Nanobody edits against a bacterial antibiotic biosynthesis monooxygenase

Target, antibiotic biosynthesis monooxygenase: MYLVTGSFLFKQDDLERAKSIMQKIVEVGRTEAGIVRYTFYPDPVDPLRYFLFEEWETKETHDDHFNSDFMQATVPGLFECFAEPPEVNYYDATVVGTL

Starting nanobody (both chains numbered sequentially): QVQLVESGGGLVQAGGSLRLSCAVSGRTRSIYAMGWFRQAPGKEREFVATIDWYWGKTLYADSVKGRFTISRDTAKNMVFLQMNSLKIEDTALYYCAVLRMSPHQNEEDLNSYAYWGQGTQVTVSS

Predicted starting complex, target first:
């Protein structure tokens, strides 16, 4: 499985706009081929910090999503809301245990 | 379908200064970063400097650190390279380039850049 994680810090003045954009991204991303999980999570201590988790069946299904017309049109607006460069990591992973 | 036009090249004496400009037009959505590359006669194109479009973060080749400064004007879709303390080895054709948003982009890797200008010649004489 293909995992994507992100850590984002938003500008205070852009937080409500960022939330609206994140909602649209999740609503679209959850309908796409190969999607397993797609969620942004607020940090419980820092309200300007969000964590992104995506799980895709394959790297190719993630890349199709990222390169889509919707994402290419939408992601720039989200980037404008960041106070600093985002931290994004990509993993080829397997489940090694389940609780 | 982005177009880039470099300007500001020319002949300059060693120790002198020159400022390059690059204007970007067309579909400028999804610009992640802009960079300057150079190619001396008989050599491969090499990284000089990059600036990201959103936060102004810069990265420089070791050979130009402290002498060159990259800057941007996002309202005018322009990027600039201020070159100070020029050396004879800085003689090259200087290219402006656009890095688009993509998974796994590398700001120093010329193969990551989607659009290129025609270049502007910088010649440093003794």
């Amino acid at each position: 499985m293909y995992l994507v994680t992100g850590s984002f810090l938003f500008k205070q003045d852009d937080l409500e706009r960022a939330k609206s954009i994140m909602q649209k991204i999740v609503e679209v991303g959850r309908t796409e081929a190969g999607i397993v999980r797609y969620t942004f999570y607020p940090d419980p201590v820092d309200p300007l910090r969000y964590f992104l988790f995506e799980e895709w069946e394959t790297k190719e299904t993630h890349d199709d999503h990222f390169n889509s017309d919707f994402m290419q049109a939408t992601v720039p607006g989200l980037f404008e809301c960041f106070a600093e460069p985002p931290e994004v990591n990509y993993y080829d992973a397997t489940v090694v245990g389940t609780l | 379908q982005v177009q880039l036009v470099e300007s500001g090249g020319g002949l300059v004496q060693a120790g002198g200064s020159l400022r390059l400009s690059c204007a970007v037009s067309g579909r400028t959505r999804s610009i992640y970063a802009m960079g300057w590359f150079r190619q001396a006669p008989g050599k491969e194109r090499e990284f000089v400097a990059t600036i990201d479009w959103y936060w102004g973060k810069t990265l420089y080749a070791d050979s130009v650190k402290g002498r060159f400064t990259i800057s941007r004007d996002t309202a005018k879709n322009m990027v600039f390279l201020q070159m100070n303390s020029l050396k004879i080895e800085d003689t090259a054709l200087y290219y402006c380039a656009v890095l688009r948003m993509s998974p796994h982009q590398n700001e120093e890797d010329l193969n990551s850049y989607a659009y290129w200008g025609q270049g502007t010649q910088v010649t440093v004489s003794s």

All structures and binding effects here are computed estimates that only experiments could confirm.

Mutant 1. The starting nanobody, the first reference, was edited from Y to D at position 32 (CDR1) and P to N at position 103 (CDR3). Y32 had rested against target F79, and P103 against target H62 and F66. The mutant's predicted interaction lost strength against the reference. It could not be placed reliably on the target. Both edits put polar groups beside aromatic rings, probably giving up nonpolar contact, though their effects could not be separated.

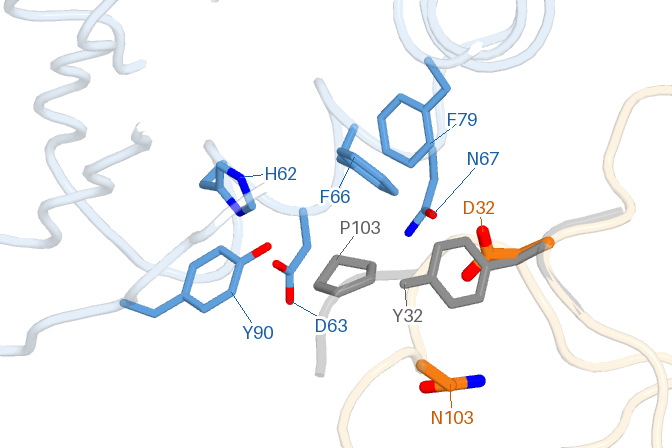
Y to D at 32 and P to N at 103, overlaid on the reference pose near target H62, F66 and F79, with old side chains gray, new ones orange and target residues blue. Here and below, any dashes link polar atoms that lie close in one sampled model; only those that persist from model to model count as bonds in the text.

Mutant 2. The edits were Y to F at position 54 (CDR2) and M to P at position 101 (CDR3). Y54 had lain against target F79 and E80, while M101 had contacted a hydrophobic patch of target F66, V75, P76 and F79. Predicted binding worsened. No dependable pose emerged. Proline has little reach and constrains the backbone, so it may have left the patch uncovered; the loss of the hydroxyl at 54 could also have contributed.

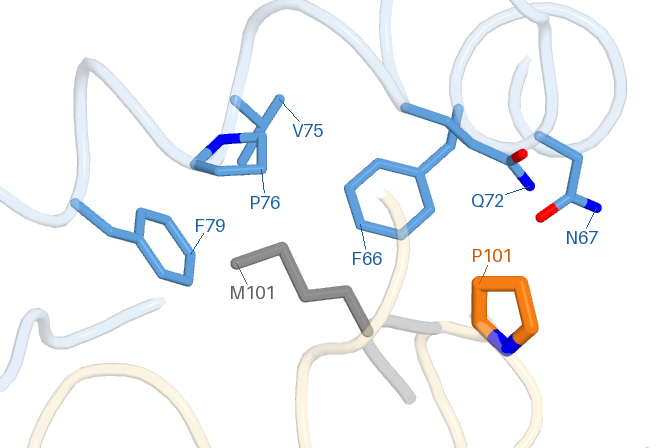
M to P at 101, with target F66, V75, P76 and F79.

Mutant 3. The edits were W to F at position 55 (CDR2) and M to F at position 101. W55 had covered target F79, F82, E84, P85 and P86 and hydrogen-bonded to the F82 backbone; M101 had occupied the hydrophobic patch. Predicted affinity improved greatly, and this mutant became the reference. F55 lost the hydrogen bond and the F79 contact but kept the rest. F101 retained methionine's partners and added a backbone hydrogen bond to target Q72. Elsewhere, the binder's P103 backbone bonded to target Y90, and its H104 reached target K59. A rigid ring plausibly filled the patch better than flexible methionine, although neither edit was tested alone.

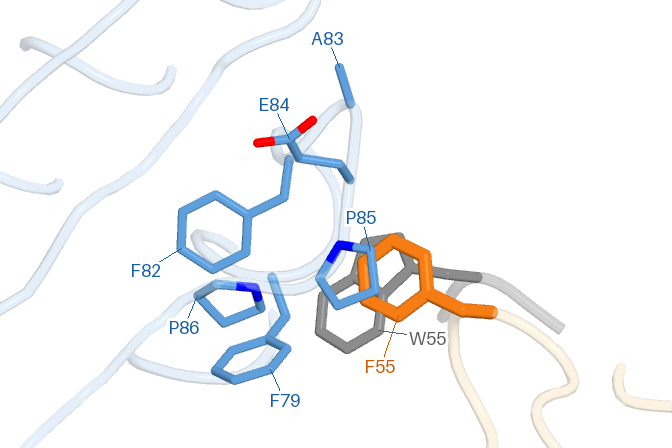
W to F at 55, with target F79, F82, E84, P85 and P86.

Mutant 4. The edits were R to V at position 29 (CDR1) and F to Y at position 101. R29 had formed a salt bridge with target E80 while lying near the like-charged target R17, and F101 had sat in the hydrophobic patch. The mutant was predicted to be a far poorer binder than the reference. Its placement was uncertain. Tyrosine may have pushed a hydroxyl into nonpolar surroundings, and valine could not preserve the salt bridge.

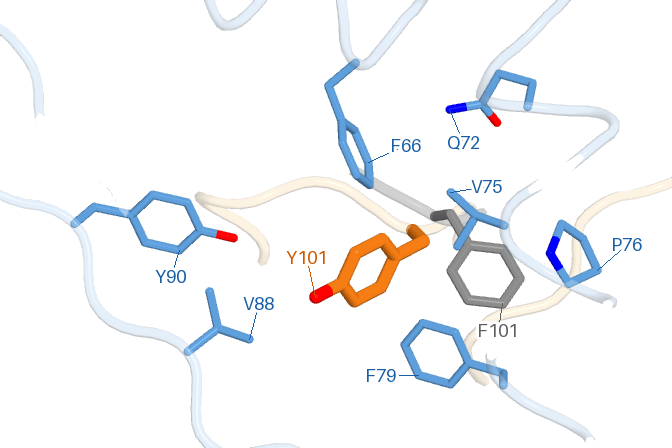
F to Y at 101, with target F66, V75, P76 and F79.

Mutant 5. The edits were S to N at position 30 (CDR1) and R to Y at position 100 (CDR3). In the reference, S30 had no persistent target contact, and R100 had hydrogen-bonded to target Q72. For predicted binding, the pair was beneficial, and it was carried forward. N30 took over the bond to Q72, while Y100 made no lasting contact. Asparagine reaches farther than serine, and its amide can pair with a glutamine's, which may have helped. Since one bond simply replaced another, the contacts did not fully explain the gain.

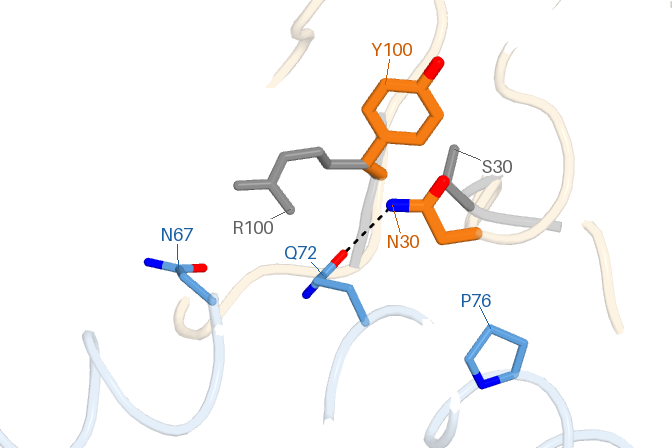
S to N at 30 and R to Y at 100, with target N67, Q72 and P76.

Mutant 6. The edits were Y to F at position 54 and F to H at position 101. Y54 had touched target F79 and E80, and F101 target F66, V75, P76 and F79. The modelled interaction lost much of its strength against the reference. No reliable complex was obtained. Histidine kept a ring, but a smaller, more polar one that probably suited the patch poorly. As in mutant 2, the part played by F54 remained unresolved.

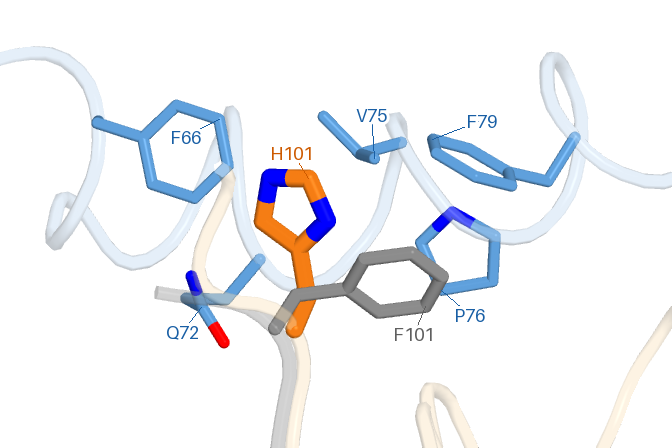
F to H at 101, overlaid on the reference pose beside target F66, V75, P76 and F79.

Mutant 7. The edits were Y to R at position 32 and Y to M at position 54. Both tyrosines had leaned on target F79, with Y54 also touching target E80. Computed binding worsened sharply. The binder had no well-defined position. Replacing both rings with flexible chains, one of them charged, likely removed the flat surfaces that had fitted around F79.

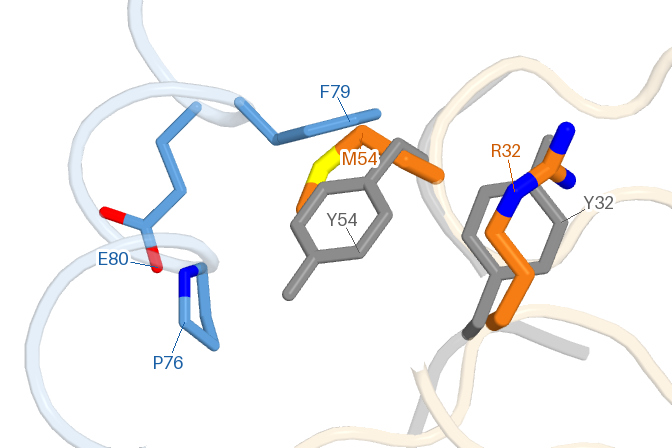
Y to R at 32 and Y to M at 54, with target P76, F79 and E80.

Mutant 8. The edits were R to Y at position 29, Y to L at position 54 and S to L at position 102 (CDR3). In this reference, R29 had only grazed target P76 and S102 target F66, whereas Y54 had sat against target F79 and E80. Predicted affinity weakened greatly. The model gave no trustworthy arrangement. Leucine may have been a poor stand-in for the ring at 54, or the new side chains at 29 and 102 may have crowded the interface.

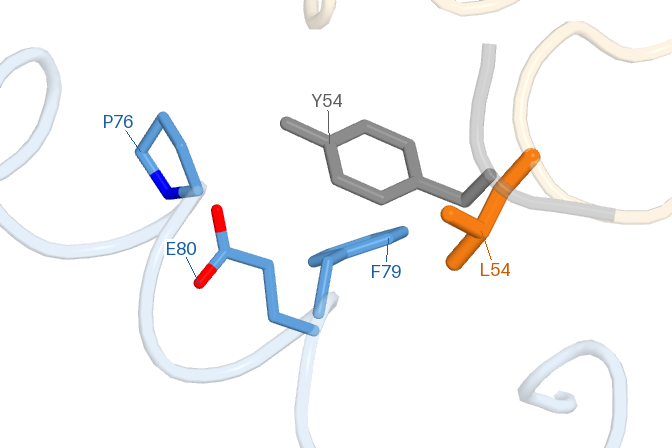
Y to L at 54, with target P76, F79 and E80.

Mutant 9. The edits were Y to R at position 54 and F to Y at position 101. Y54 had contacted target F79 and E80, and F101 the neighbouring hydrophobic patch. The mutant was expected to bind far more poorly than the reference. Its pose was unresolved, so nothing showed whether R54 could pair with E80. Y101 had now appeared in two heavy losses, consistent with an unwelcome hydroxyl, though each time alongside another edit.

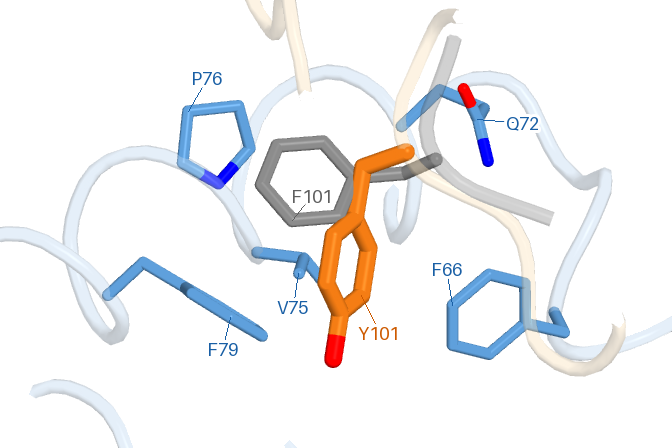
F to Y at 101, overlaid on the reference pose beside target F66, V75, P76 and F79.

Mutant 10. The edits were F to I at position 55 and F to E at position 101. F55 had lain along target F82, E84, P85 and P86, and F101 against target F66, V75, P76 and F79. For predicted binding, the pair was strongly detrimental. No credible binding mode was found. Burying a carboxylate among nonpolar residues is costly, making E101 a likely cause, and branched isoleucine may also have fitted the target's loop poorly.

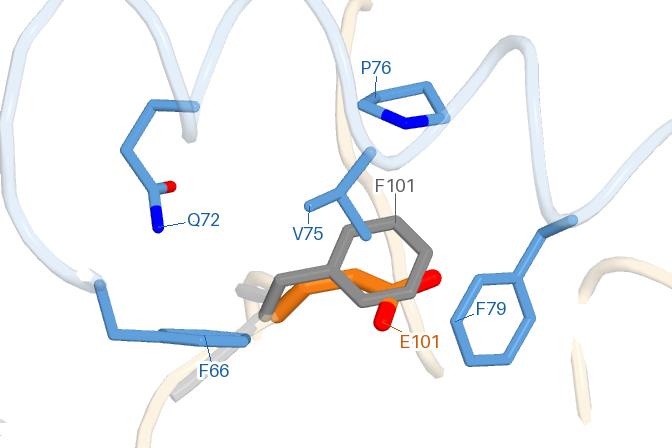
F to E at 101, overlaid on the reference pose beside target F66, V75, P76 and F79.

Mutant 11. The edits were Y to E at position 32 and F to L at position 55. Y32 had touched target F79, and F55 the target's loop from F82 to P86. The predicted interaction was far weaker than that of the reference. The mutant could not be positioned with confidence. Glutamate, like aspartate and arginine before it, offered F79 a charge in place of a ring. Leucine stayed hydrophobic but lacked the aromatic face that tends to stack well on prolines.

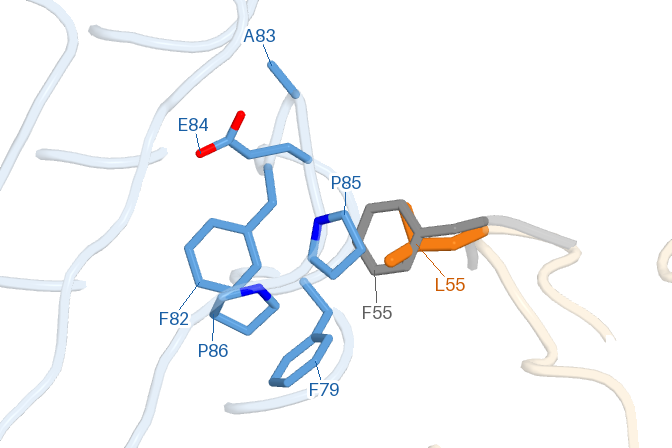
F to L at 55, with target F79, F82, E84, P85 and P86.

Mutant 12. The edits were Y to W at position 54 and S to Y at position 102. Y54 had met target F79 and E80, while S102 had just brushed target F66. Modelled binding worsened greatly. The complex was too uncertain to assign contacts. Both edits added bulk, so crowding was plausible. With F, M, L, R and W at 54 all appearing in losing mutants, the site may have needed tyrosine's particular shape and hydroxyl.

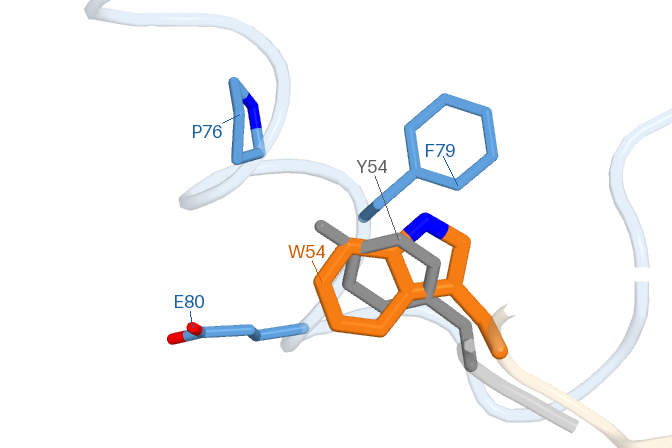
Y to W at 54, with target P76, F79 and E80.

Mutant 13. The edits, all in CDR3, were S to V at position 102, P to D at position 103 and H to V at position 104. S102 had skimmed target F66, and P103 had nestled against target H62, D63, F66 and N67. H104 had hydrogen-bonded to target Y2 and rested on target Y90. Predicted affinity fell steeply. No convincing pose remained. Losing proline may have loosened the loop, D103 would have faced the like-charged D63, and valine's side chain could not bond to Y2.

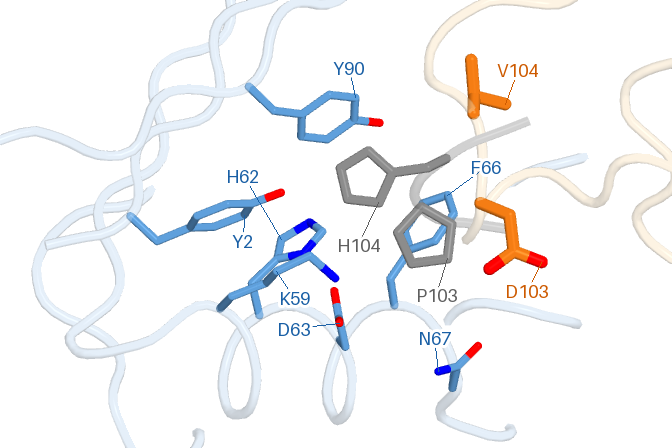
P to D at 103 and H to V at 104, with target Y2, H62, D63, F66 and Y90.

Mutant 14. The edits were R to D at position 29, L to I at position 99 (CDR3) and H to R at position 104. R29 had grazed target P76, L99 had made no regular target contact, and H104 had engaged target Y2 and Y90. The mutant was predicted to be a better binder and became the reference with all three edits. R104 kept the Y2 hydrogen bond and Y90 contact, lay against target K59 despite their like charges, and formed a salt bridge with target D63. Binder Y54 also gained contact with target P76. D29 and I99 were as peripheral as their predecessors, so the salt bridge was a plausible, though not isolated, source of the gain.

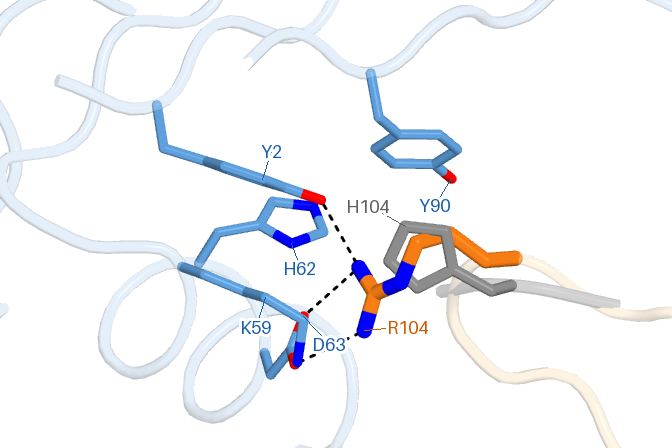
H to R at 104, with target Y2, K59, D63 and Y90.

Mutant 15. The edits were D to G at position 29 and R to G at position 104. D29 had made slight contact with target P76, while R104 had engaged target Y2, K59, D63 and Y90. For predicted binding, the pair was detrimental. G29 still grazed P76, but G104 kept only a faint touch on Y90. The lost salt bridge, hydrogen bond and packing at 104 probably mattered most, though the glycines may also have made both loops more flexible.

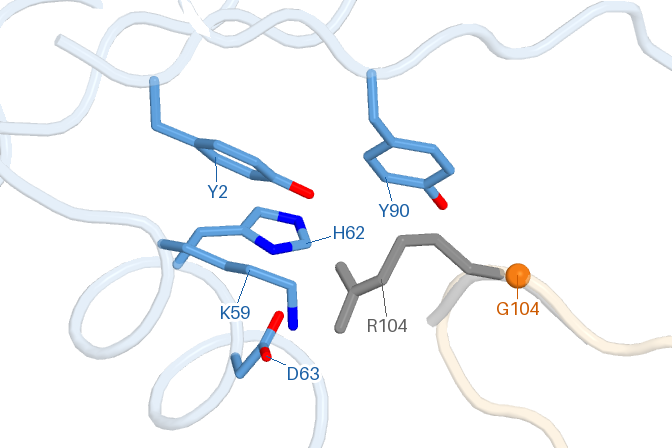
R to G at 104, with target Y2, K59, D63 and Y90.

Mutant 16. The edits were Y to K at position 32, Y to S at position 54 and R to T at position 104. Y32 had touched target F79, Y54 target P76, F79 and E80, and R104 target Y2, K59, D63 and Y90. The computed interaction lost a great deal of strength against the reference. No reliable placement was found. Both tyrosine rings beside F79 were gone, and threonine was probably too short to replace arginine's contacts.

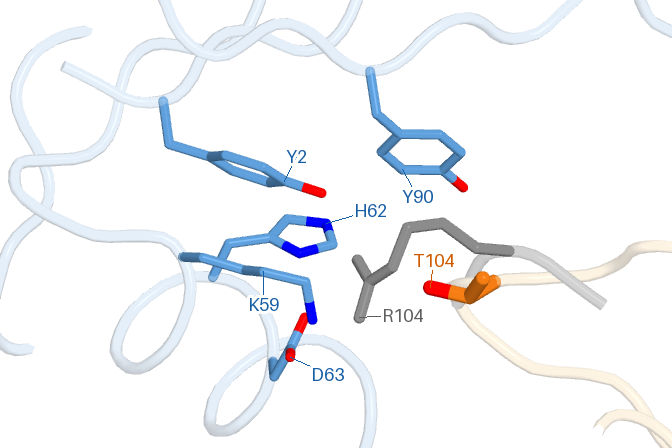
R to T at 104, with target Y2, K59, D63 and Y90.

Mutant 14 was the best design overall, with a confidently modelled interface and far better predicted binding than the start. It carried D29, N30, F55, I99, Y100, F101 and R104.

Final sequence: QVQLVESGGGLVQAGGSLRLSCAVSGRTDNIYAMGWFRQAPGKEREFVATIDWYFGKTLYADSVKGRFTISRDTAKNMVFLQMNSLKIEDTALYYCAVIYFSPRQNEEDLNSYAYWGQGTQVTVSS

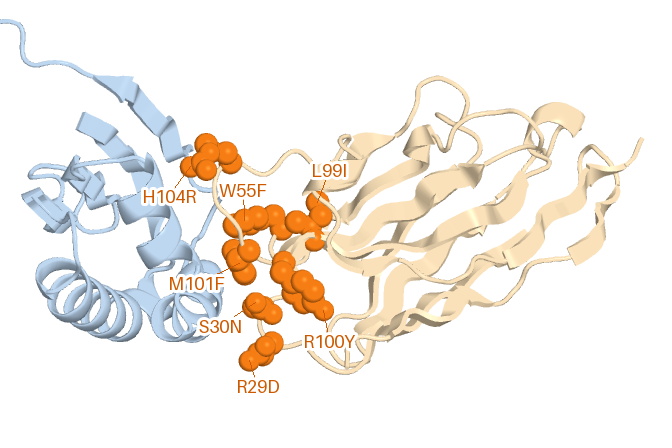
The final complex, with the target pale blue, the binder pale orange and side chains that differ from the start as orange spheres.

The predictions favored an aromatic cluster around target F79. Binder F101 covered target F66, V75, P76 and F79, binder Y32 and Y54 also met F79, and binder F55 lay along the target's F82 to P86 loop, touching F79 again in the final model. Around this core, they favored an amide at binder position 30 for target Q72, proline at 103 against target H62, D63 and F66, and arginine at 104, long enough to engage target Y2, D63 and Y90.

They disfavored charge at binder position 32, replacing Y54, aliphatic residues at 55, polar groups or proline at 101, larger residues at 102, polar replacements for P103 and short side chains at 104. Because every mutant combined edits, these preferences for individual positions remained inferences.